# Nanobody variants against a Halobacterial output domain-containing protein

Target, Halobacterial output domain-containing protein: MAAPSKRSPDPDGDRPSKAIIAAIACHEGVDVTAVEPPAYDPLYSVVDPGALDEIFREHASPTTRVTLTYAGYEVIVFGDGRVEVTDPPTGETVARRFRD

Starting nanobody binder, numbered sequentially: QVQLQESGGGLVQPGGSLRLSCAASGSISSNNRMGWYRQTPGNQRELVATIRIDGATKYADSLKGRFTISRENAENTVYLQMNSLKPEDTAIYYCKYREYRGAASAAYYWGQGTQVTVSS

Predicted starting complex, target first:
Amino acid sequence: MAAPSKRSPDPDGDRPSKAIIAAIACHEGVDVTAVEPPAYDPLYSVVDPGALDEIFREHASPTTRVTLTYAGYEVIVFGDGRVEVTDPPTGETVARRFRD
Amino acid sequence: QVQLQESGGGLVQPGGSLRLSCAASGSISSNNRMGWYRQTPGNQRELVATIRIDGATKYADSLKGRFTISRENAENTVYLQMNSLKPEDTAIYYCKYREYRGAASAAYYWGQGTQVTVSS
Repeated sequence: MAAPSKRSPDPDGDRPSKAIIAAIACHEGVDVTAVEPPAYDPLYSVVDPGALDEIFREHASPTTRVTLTYAGYEVIVFGDGRVEVTDPPTGETVARRFRD
Repeated sequence: QVQLQESGGGLVQPGGSLRLSCAASGSISSNNRMGWYRQTPGNQRELVATIRIDGATKYADSLKGRFTISRENAENTVYLQMNSLKPEDTAIYYCKYREYRGAASAAYYWGQGTQVTVSS
């Protein structure tokens, strides 16, 4: 529902779905706007981004985690507000936060 | 389905230059990324540089602009120009090919590696 009007959170900054895309872009060495069709299937192809964001919207337990694979990367979304995206062959991990 | 052939390694004195090449053959995807990693004994492979088919590049921060990656898409070949080489750059350099296979997956291929030795 609506946040107080005098300080609205950045919708992209509060969403695990956007944090995933930012981490993918970091791995790929491109701007986040380049992680789109036709170069990449949309995140929606593996998970409904709205549903994912809803799982973590509010009082998600810090112990909640969702694991998925996207674009060949292993993605873990943590209830404490962190996303980790790992390239399996190298073990390289990029982390992003969607909540403090 | 994809084979990678590296070349251009060798022995070079400090301050010298080398140009590595990696040619990809086989079933080449229209959405791929190629790049270079290097490995010293006892350590994991570390990123050197990658380049997407559209020309977008990424470099390891530690290389400080001494290395340049480029690609020739008509030949499916990537190049690594290495300038101002230092003994610390001595490693096996591996070409990596990554192609997007769909929303959940990618395929990865590695070359056999080419030795670069920087020594007087």

All structures and binding effects described here are computed, not measured.

## 1. p.Arg98Glu

For the p.Arg98Glu variant, predicted binding strength falls. The change reverses a charge in the binder's CDR3 loop, but neither design can be placed reliably on the target, so contacts offer no explanation. The starting design remains the template, the best design so far.

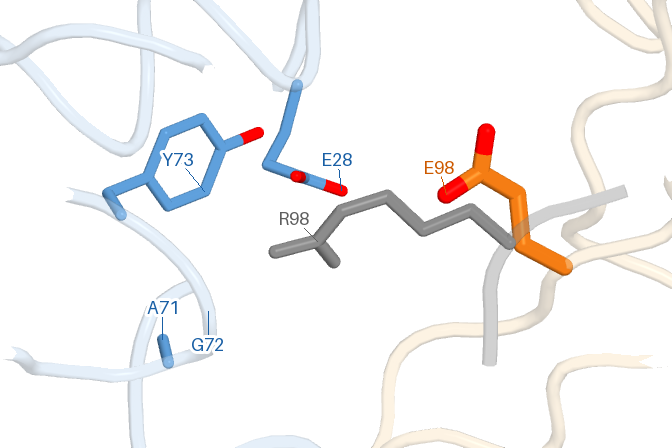
p.Arg98Glu with target Glu28, Ala71, Gly72 and Tyr73; close-ups show the old side chain in gray, the new in orange and target residues in blue. Here and below, any dashes link polar atoms that lie close in one sampled model; the description keeps to bonds found in a majority of the models.

## 2. p.Lys58Leu

With p.Lys58Leu, modelled target engagement is reduced relative to the template. A hydrophobic side chain replaces a positive one in CDR2. The binding geometry is uncertain before and after, leaving the cause open, and the change is dropped.

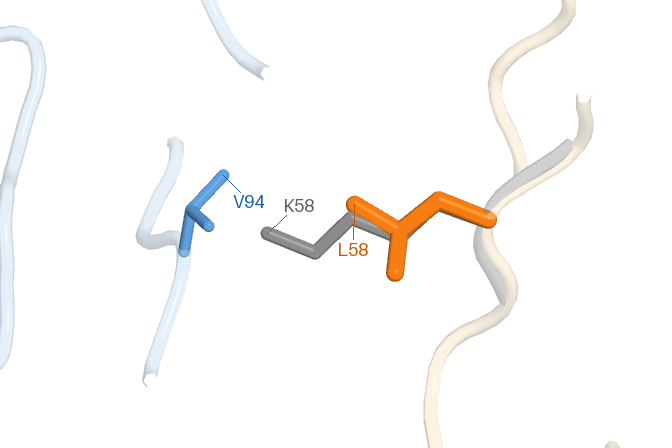
p.Lys58Leu with target Val94, the old binder superimposed on the new pose.

## 3. p.Arg33Gly

The p.Arg33Gly variant looks like a step backward in predicted binding. Glycine removes a positive side chain from CDR1 and generally loosens a backbone. With no dependable pose for either design, neither effect can be singled out, and the binder keeps Arg33.

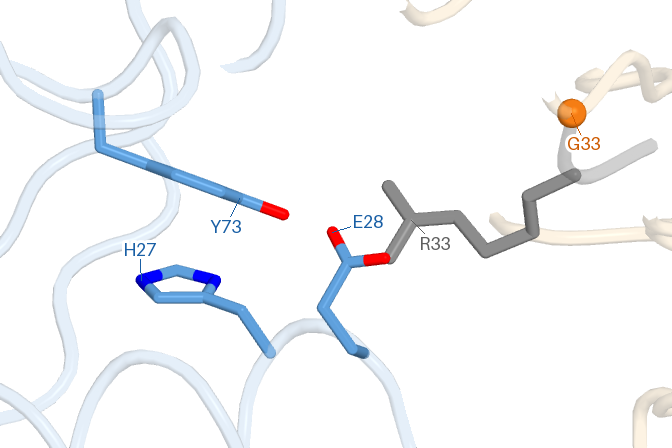
p.Arg33Gly with target His27, Glu28 and Tyr73.

## 4. p.Gly102Asp

The computed effect of p.Gly102Asp on binding is favorable. A well-defined pose emerges, although the new CDR3 aspartate only grazes target Asp41 and Ala71. Such light contact hardly explains the gain; replacing a flexible glycine may instead steady the loop. This variant becomes the template.

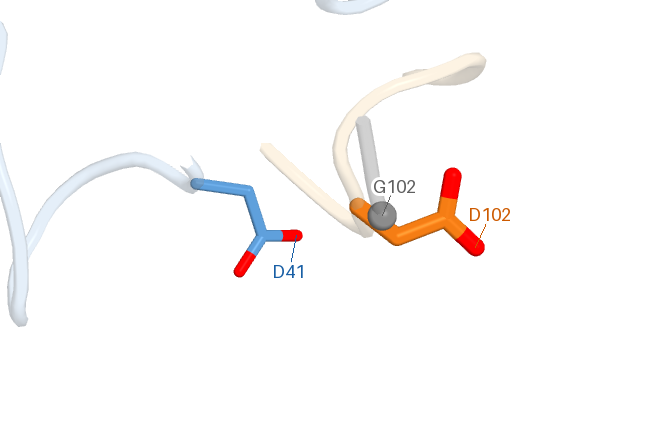
p.Gly102Asp with target Asp41.

## 5. p.Arg52Tyr

Should p.Arg52Tyr be adopted, the target is expected to be held far more weakly. In CDR2, binder Arg52 forms a salt bridge with target Glu28, rests against Val30 and hydrogen-bonds to Tyr40. The variant has no reliable pose, plausibly because a neutral, rigid ring cannot replace the charge pair. The template stands.

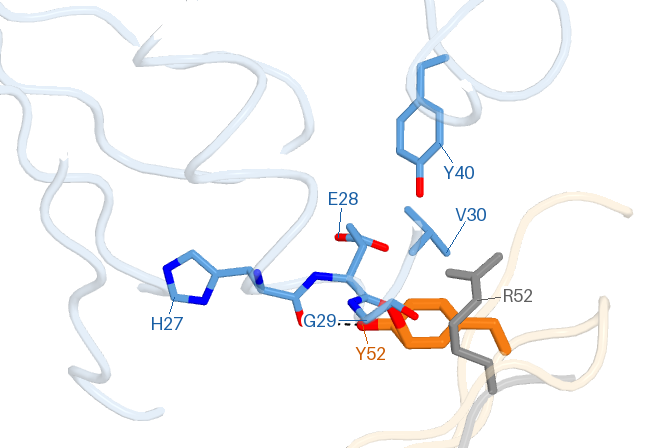
p.Arg52Tyr with target Glu28, Val30 and Tyr40.

## 6. p.Arg98Tyr

For the p.Arg98Tyr variant, predicted binding strength drops sharply. Binder Arg98 makes salt bridges to target Glu28 and Asp87, hydrogen-bonds to the Ala71 backbone and lies against Tyr73. Tyrosine leaves the placement uncertain, suggesting that this acidic site needs a positive partner. The change is discarded.

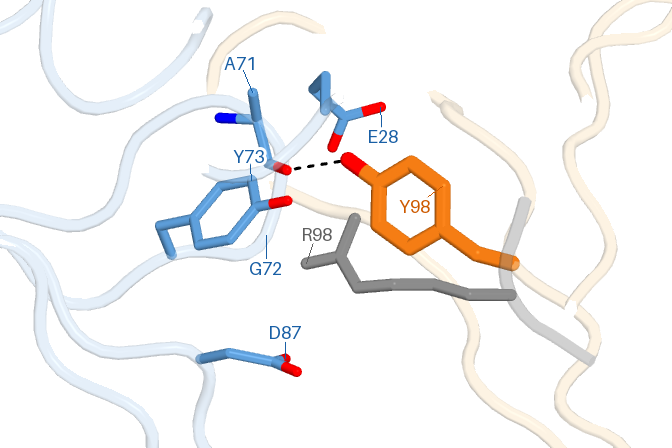
p.Arg98Tyr with target Glu28, Ala71, Tyr73 and Asp87.

## 7. p.Ala103Lys

With p.Ala103Lys, modelled engagement is greatly reduced. In CDR3, binder Ala103 sits against target Asp41, and its backbone hydrogen-bonds to that residue and to the target Ala71 backbone. Lysine yields no trustworthy pose despite the nearby acid, perhaps because so close an approach leaves little room. Alanine stays.

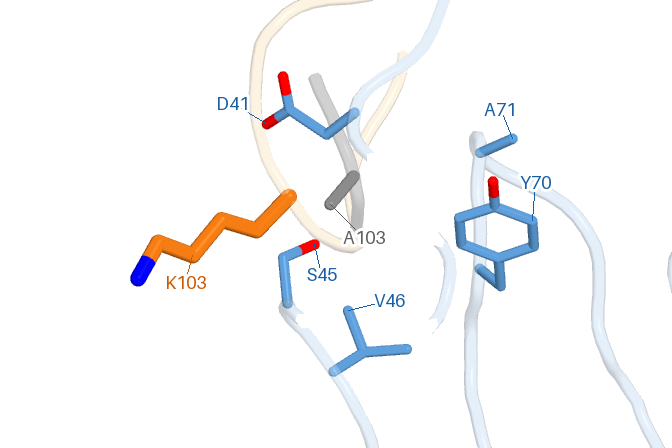
p.Ala103Lys with target Asp41, Ser45 and Ala71.

## 8. p.Asn31Thr

The p.Asn31Thr variant looks like a setback for predicted affinity. Binder Asn31, in CDR1, hydrogen-bonds to the backbone of target Ala39, whereas the variant cannot be positioned with confidence. The shorter, branched threonine may be unable to reach that backbone. The template is unchanged.

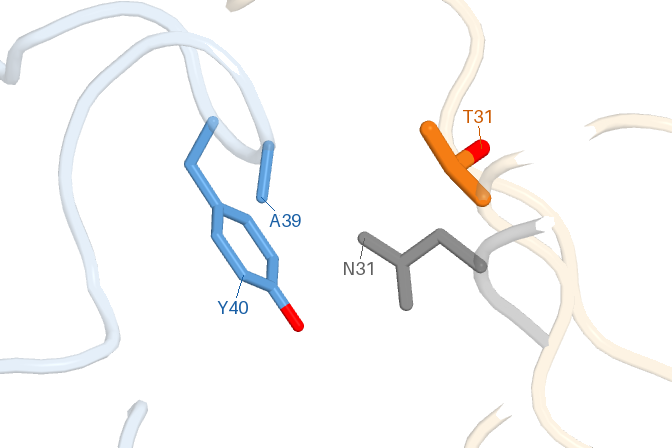
p.Asn31Thr with target Ala39 and Tyr40.

## 9. p.Arg98Val

The computed verdict on p.Arg98Val is strongly unfavorable. Valine has neither the charge with which binder Arg98 pairs with target Glu28 and Asp87 nor its reach toward Ala71 and Tyr73. As with tyrosine, the pose becomes unreliable, again pointing to a need for a long, positive side chain. The change is dropped.

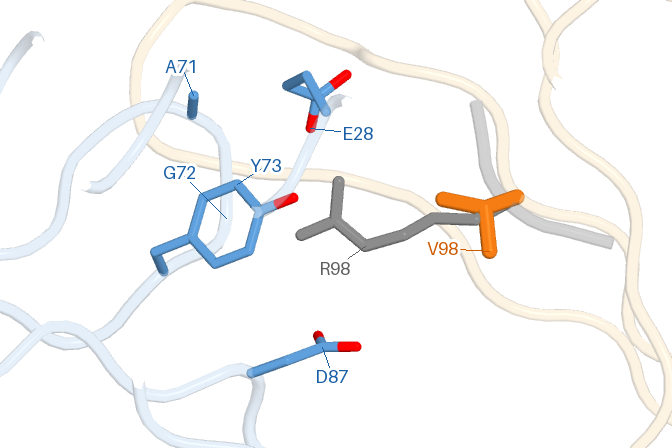
p.Arg98Val superimposed on the earlier design's pose, with target Glu28, Ala71, Tyr73 and Asp87.

## 10. p.Lys96Asn

With p.Lys96Asn in place, the target is expected to be held far more tightly. In CDR3, binder Lys96 forms a salt bridge with target Asp87 and touches Thr90, while asparagine makes no lasting contact.

Elsewhere, binder Arg33 gains a salt bridge and binder Tyr108 a hydrogen bond, both to target Asp87. Binder Arg52 settles against target Glu28, and binder Tyr37 loses its hydrogen bond and packing with target Glu92. The benefit thus appears indirect: removing the lysine may let neighboring side chains fit better. This variant becomes the template.

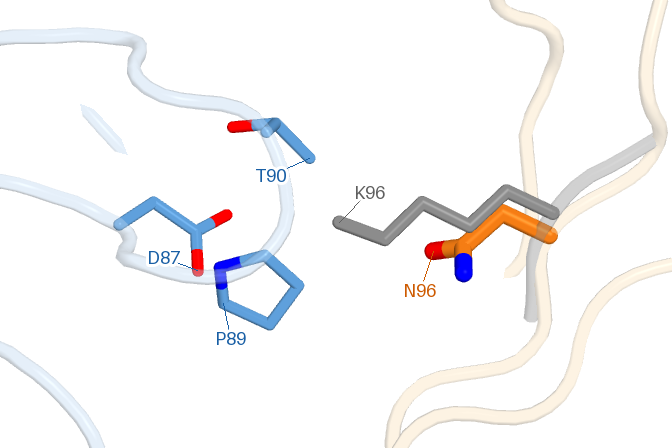
p.Lys96Asn with target Asp87, Pro89 and Thr90.

## 11. p.Lys58Arg

For the p.Lys58Arg variant, predicted binding strength stays about level. Binder Lys58 hydrogen-bonds to the target Cys26 backbone and lies against Gly29. Arginine packs against target Cys26 and His27, bonds to both backbones and adds a salt bridge to Glu92. The cost of ordering and desolvating it may offset these additions. Lysine is retained.

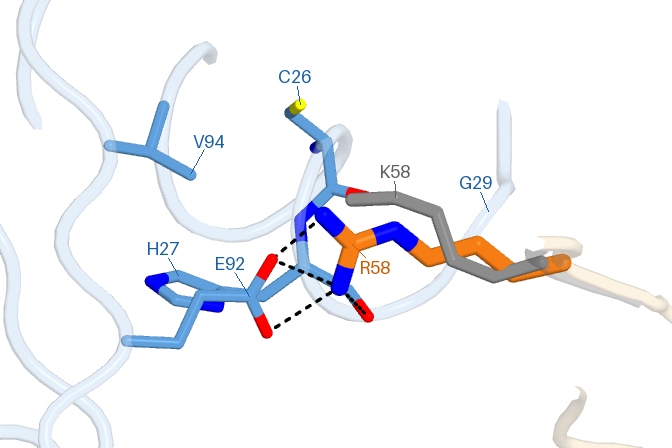
p.Lys58Arg with target Cys26, His27, Gly29 and Glu92.

## 12. p.Arg52Lys

With p.Arg52Lys, modelled engagement is reduced. Lysine preserves the salt bridge to target Glu28, the packing against Glu28 and Val30, and the hydrogen bond to Tyr40, so the contacts do not explain the loss. Arginine's broad, flat guanidinium group may make them with better geometry. The binder keeps Arg52.

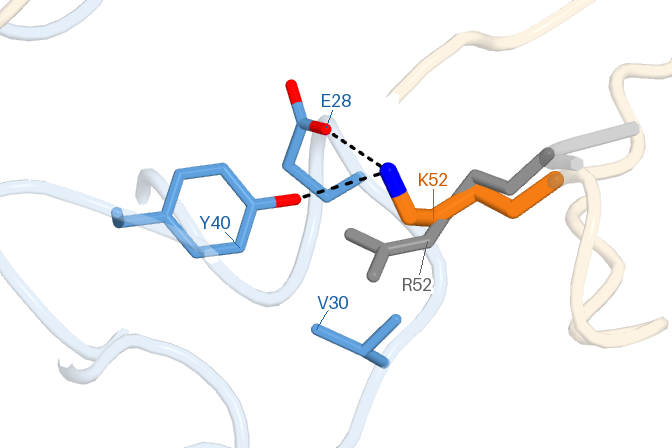
p.Arg52Lys with target Glu28, Val30 and Tyr40.

## 13. p.Arg98Lys

The p.Arg98Lys variant looks like an improvement in predicted binding. Lysine keeps the salt bridge to target Glu28 and the hydrogen bond to the Ala71 backbone, but no longer leans on Tyr73.

Binder Tyr100 gains a hydrogen bond and packing with target Glu28, and binder Arg52 shifts its packing from target Glu28 and Val30 to Tyr40. Binder Arg33 loses its salt bridge to target Asp87. Unlike glutamate, tyrosine or valine, lysine preserves the positive charge, and its slimmer tip may make room around target Glu28. This variant becomes the template.

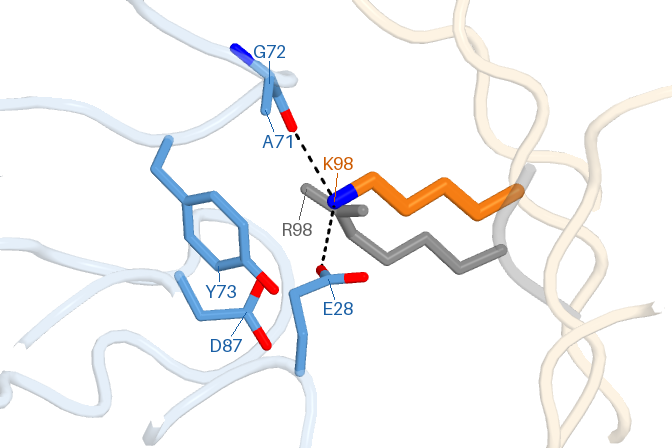
p.Arg98Lys with target Glu28, Ala71, Tyr73 and Asp87.

## 14. p.Asn96Lys

The computed effect of the reversion p.Asn96Lys is strongly unfavorable. Where asparagine has no stable contact, lysine restores the salt bridge to target Asp87. At target Glu28, however, binder Arg52 loses its salt bridge and binder Tyr100 its packing.

Binder Arg33 trades its hydrogen bond to target Tyr73 for packing and a backbone bond at Glu28, and binder Lys58 adds a bond to the target His27 backbone. The recovered charge pair appears to disturb a more valuable network, and the template keeps Asn96.

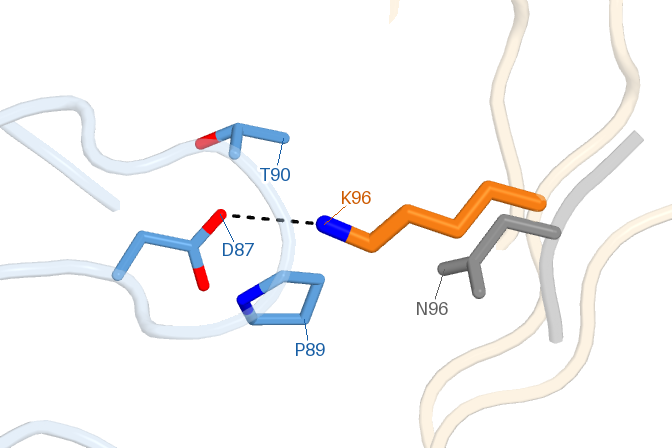
p.Asn96Lys with target Asp87, Pro89 and Thr90.

## 15. p.Lys58Arg

Should p.Lys58Arg be adopted in the present template, the target is expected to be held about as tightly. Arginine keeps lysine's contacts with target Cys26 and Gly29, adding packing against Cys26 and His27, a His27 backbone bond and a Glu92 salt bridge. Binder Tyr108 also gains a hydrogen bond to target Asp87. Added contacts again bring no clear advantage, and lysine stays.

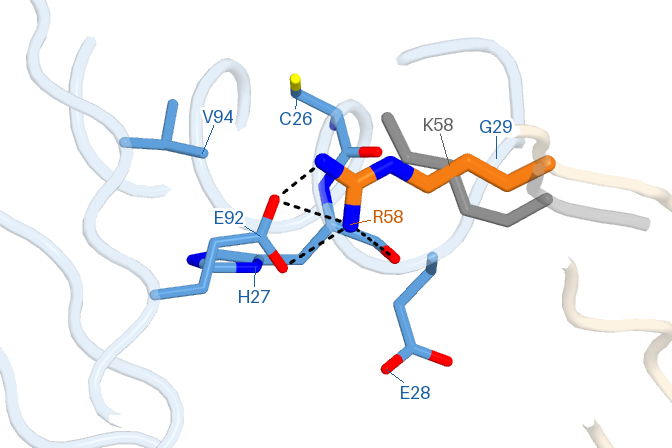
p.Lys58Arg with target Cys26, His27, Gly29 and Glu92.

## 16. p.Arg33Leu

For the p.Arg33Leu variant, predicted binding strength falls steeply. Binder Arg33 forms a salt bridge with target Glu28 and a hydrogen bond with Tyr73. Leucine merely brushes that glutamate, and binder Tyr100 stops packing against it. A nonpolar side chain seems poorly suited to this charged cluster, and the template stands.

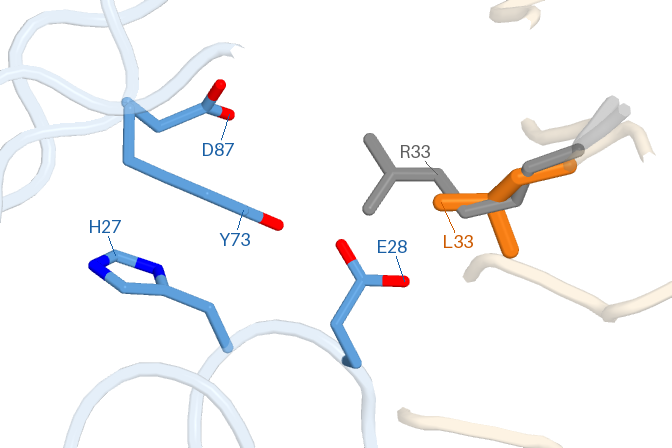
p.Arg33Leu with target His27, Glu28, Tyr73 and Asp87.

## 17. p.Arg33His

With p.Arg33His, modelled engagement is greatly reduced. Histidine hydrogen-bonds to target Glu28 but lacks arginine's salt bridge and its bond to target Tyr73. Target Glu28 also loses its salt bridge with binder Arg52 and its hydrogen bond and packing with binder Tyr100. New contacts between binder Lys58 and target His27 do not compensate. Polarity without arginine's length and charge appears insufficient, and the change is discarded.

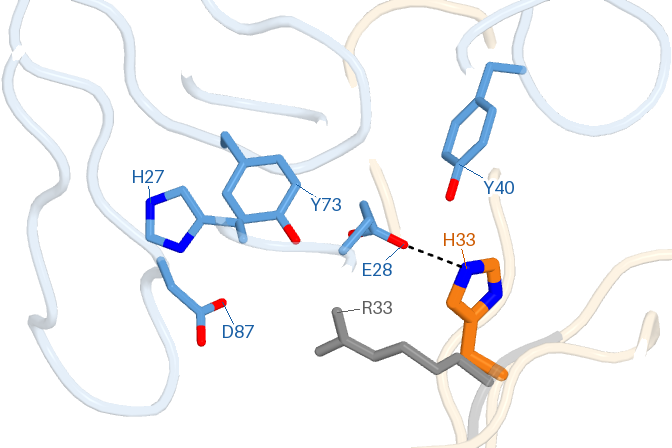
p.Arg33His with target His27, Glu28, Tyr40 and Tyr73.

## 18. p.Tyr108Trp

The p.Tyr108Trp variant looks roughly neutral for predicted binding. In CDR3, binder Tyr108 hydrogen-bonds to the target Gly72 backbone and rests on Pro89. Tryptophan gives up that bond and spreads across target Gly72, Pro88 and Pro89, so broader packing may balance the polar loss. Tyrosine is retained.

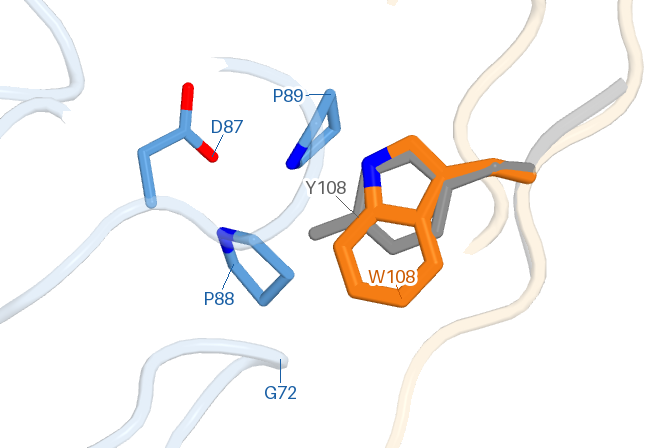
p.Tyr108Trp with target Gly72, Pro88 and Pro89.

## Final design and target preferences

The best design carries p.Lys96Asn, p.Arg98Lys and p.Gly102Asp. It has a confidently modelled interface and is predicted to bind far better than the starting nanobody.

Final sequence: QVQLQESGGGLVQPGGSLRLSCAASGSISSNNRMGWYRQTPGNQRELVATIRIDGATKYADSLKGRFTISRENAENTVYLQMNSLKPEDTAIYYCNYKEYRDAASAAYYWGQGTQVTVSS

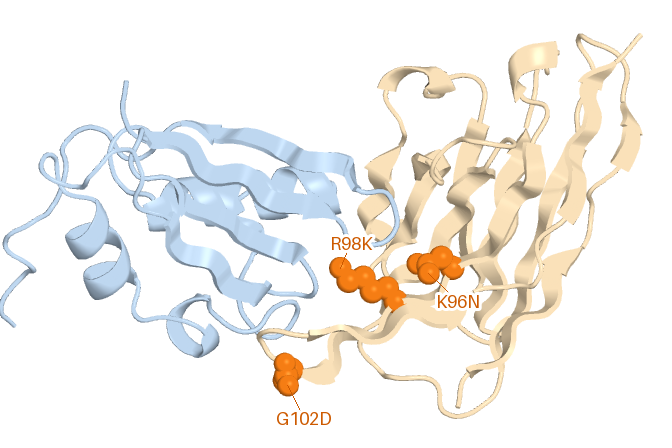
The final complex, with the target in pale blue, the binder in pale orange and side chains that differ from the start as orange spheres.

The predictions favor a positive cluster around target Glu28, with salt bridges from binder Arg33, Arg52 and Lys98 and a hydrogen bond from binder Tyr100. Among the residues tried, arginine is preferred at binder positions 33 and 52 and lysine at 98, so charge alone is not enough.

They also favor a close backbone approach by CDR3, where binder Ala103 bonds to target Asp41 and Ala71, and binder Ala104 to target Ala71 and Gly72. Aspartate is preferred to glycine at binder position 102, and asparagine to threonine at 31. Binder position 58 accepts lysine or arginine, and 108 tyrosine or tryptophan. Binder framework residues Tyr37 and Trp110 lie against target Thr90 and Pro89, respectively, although no variant tests them.

The predictions disfavor removing the cluster's positive charges, placing a long lysine at binder position 103, and restoring lysine at 96, where an asparagine with no lasting target contact does far better than a salt bridge.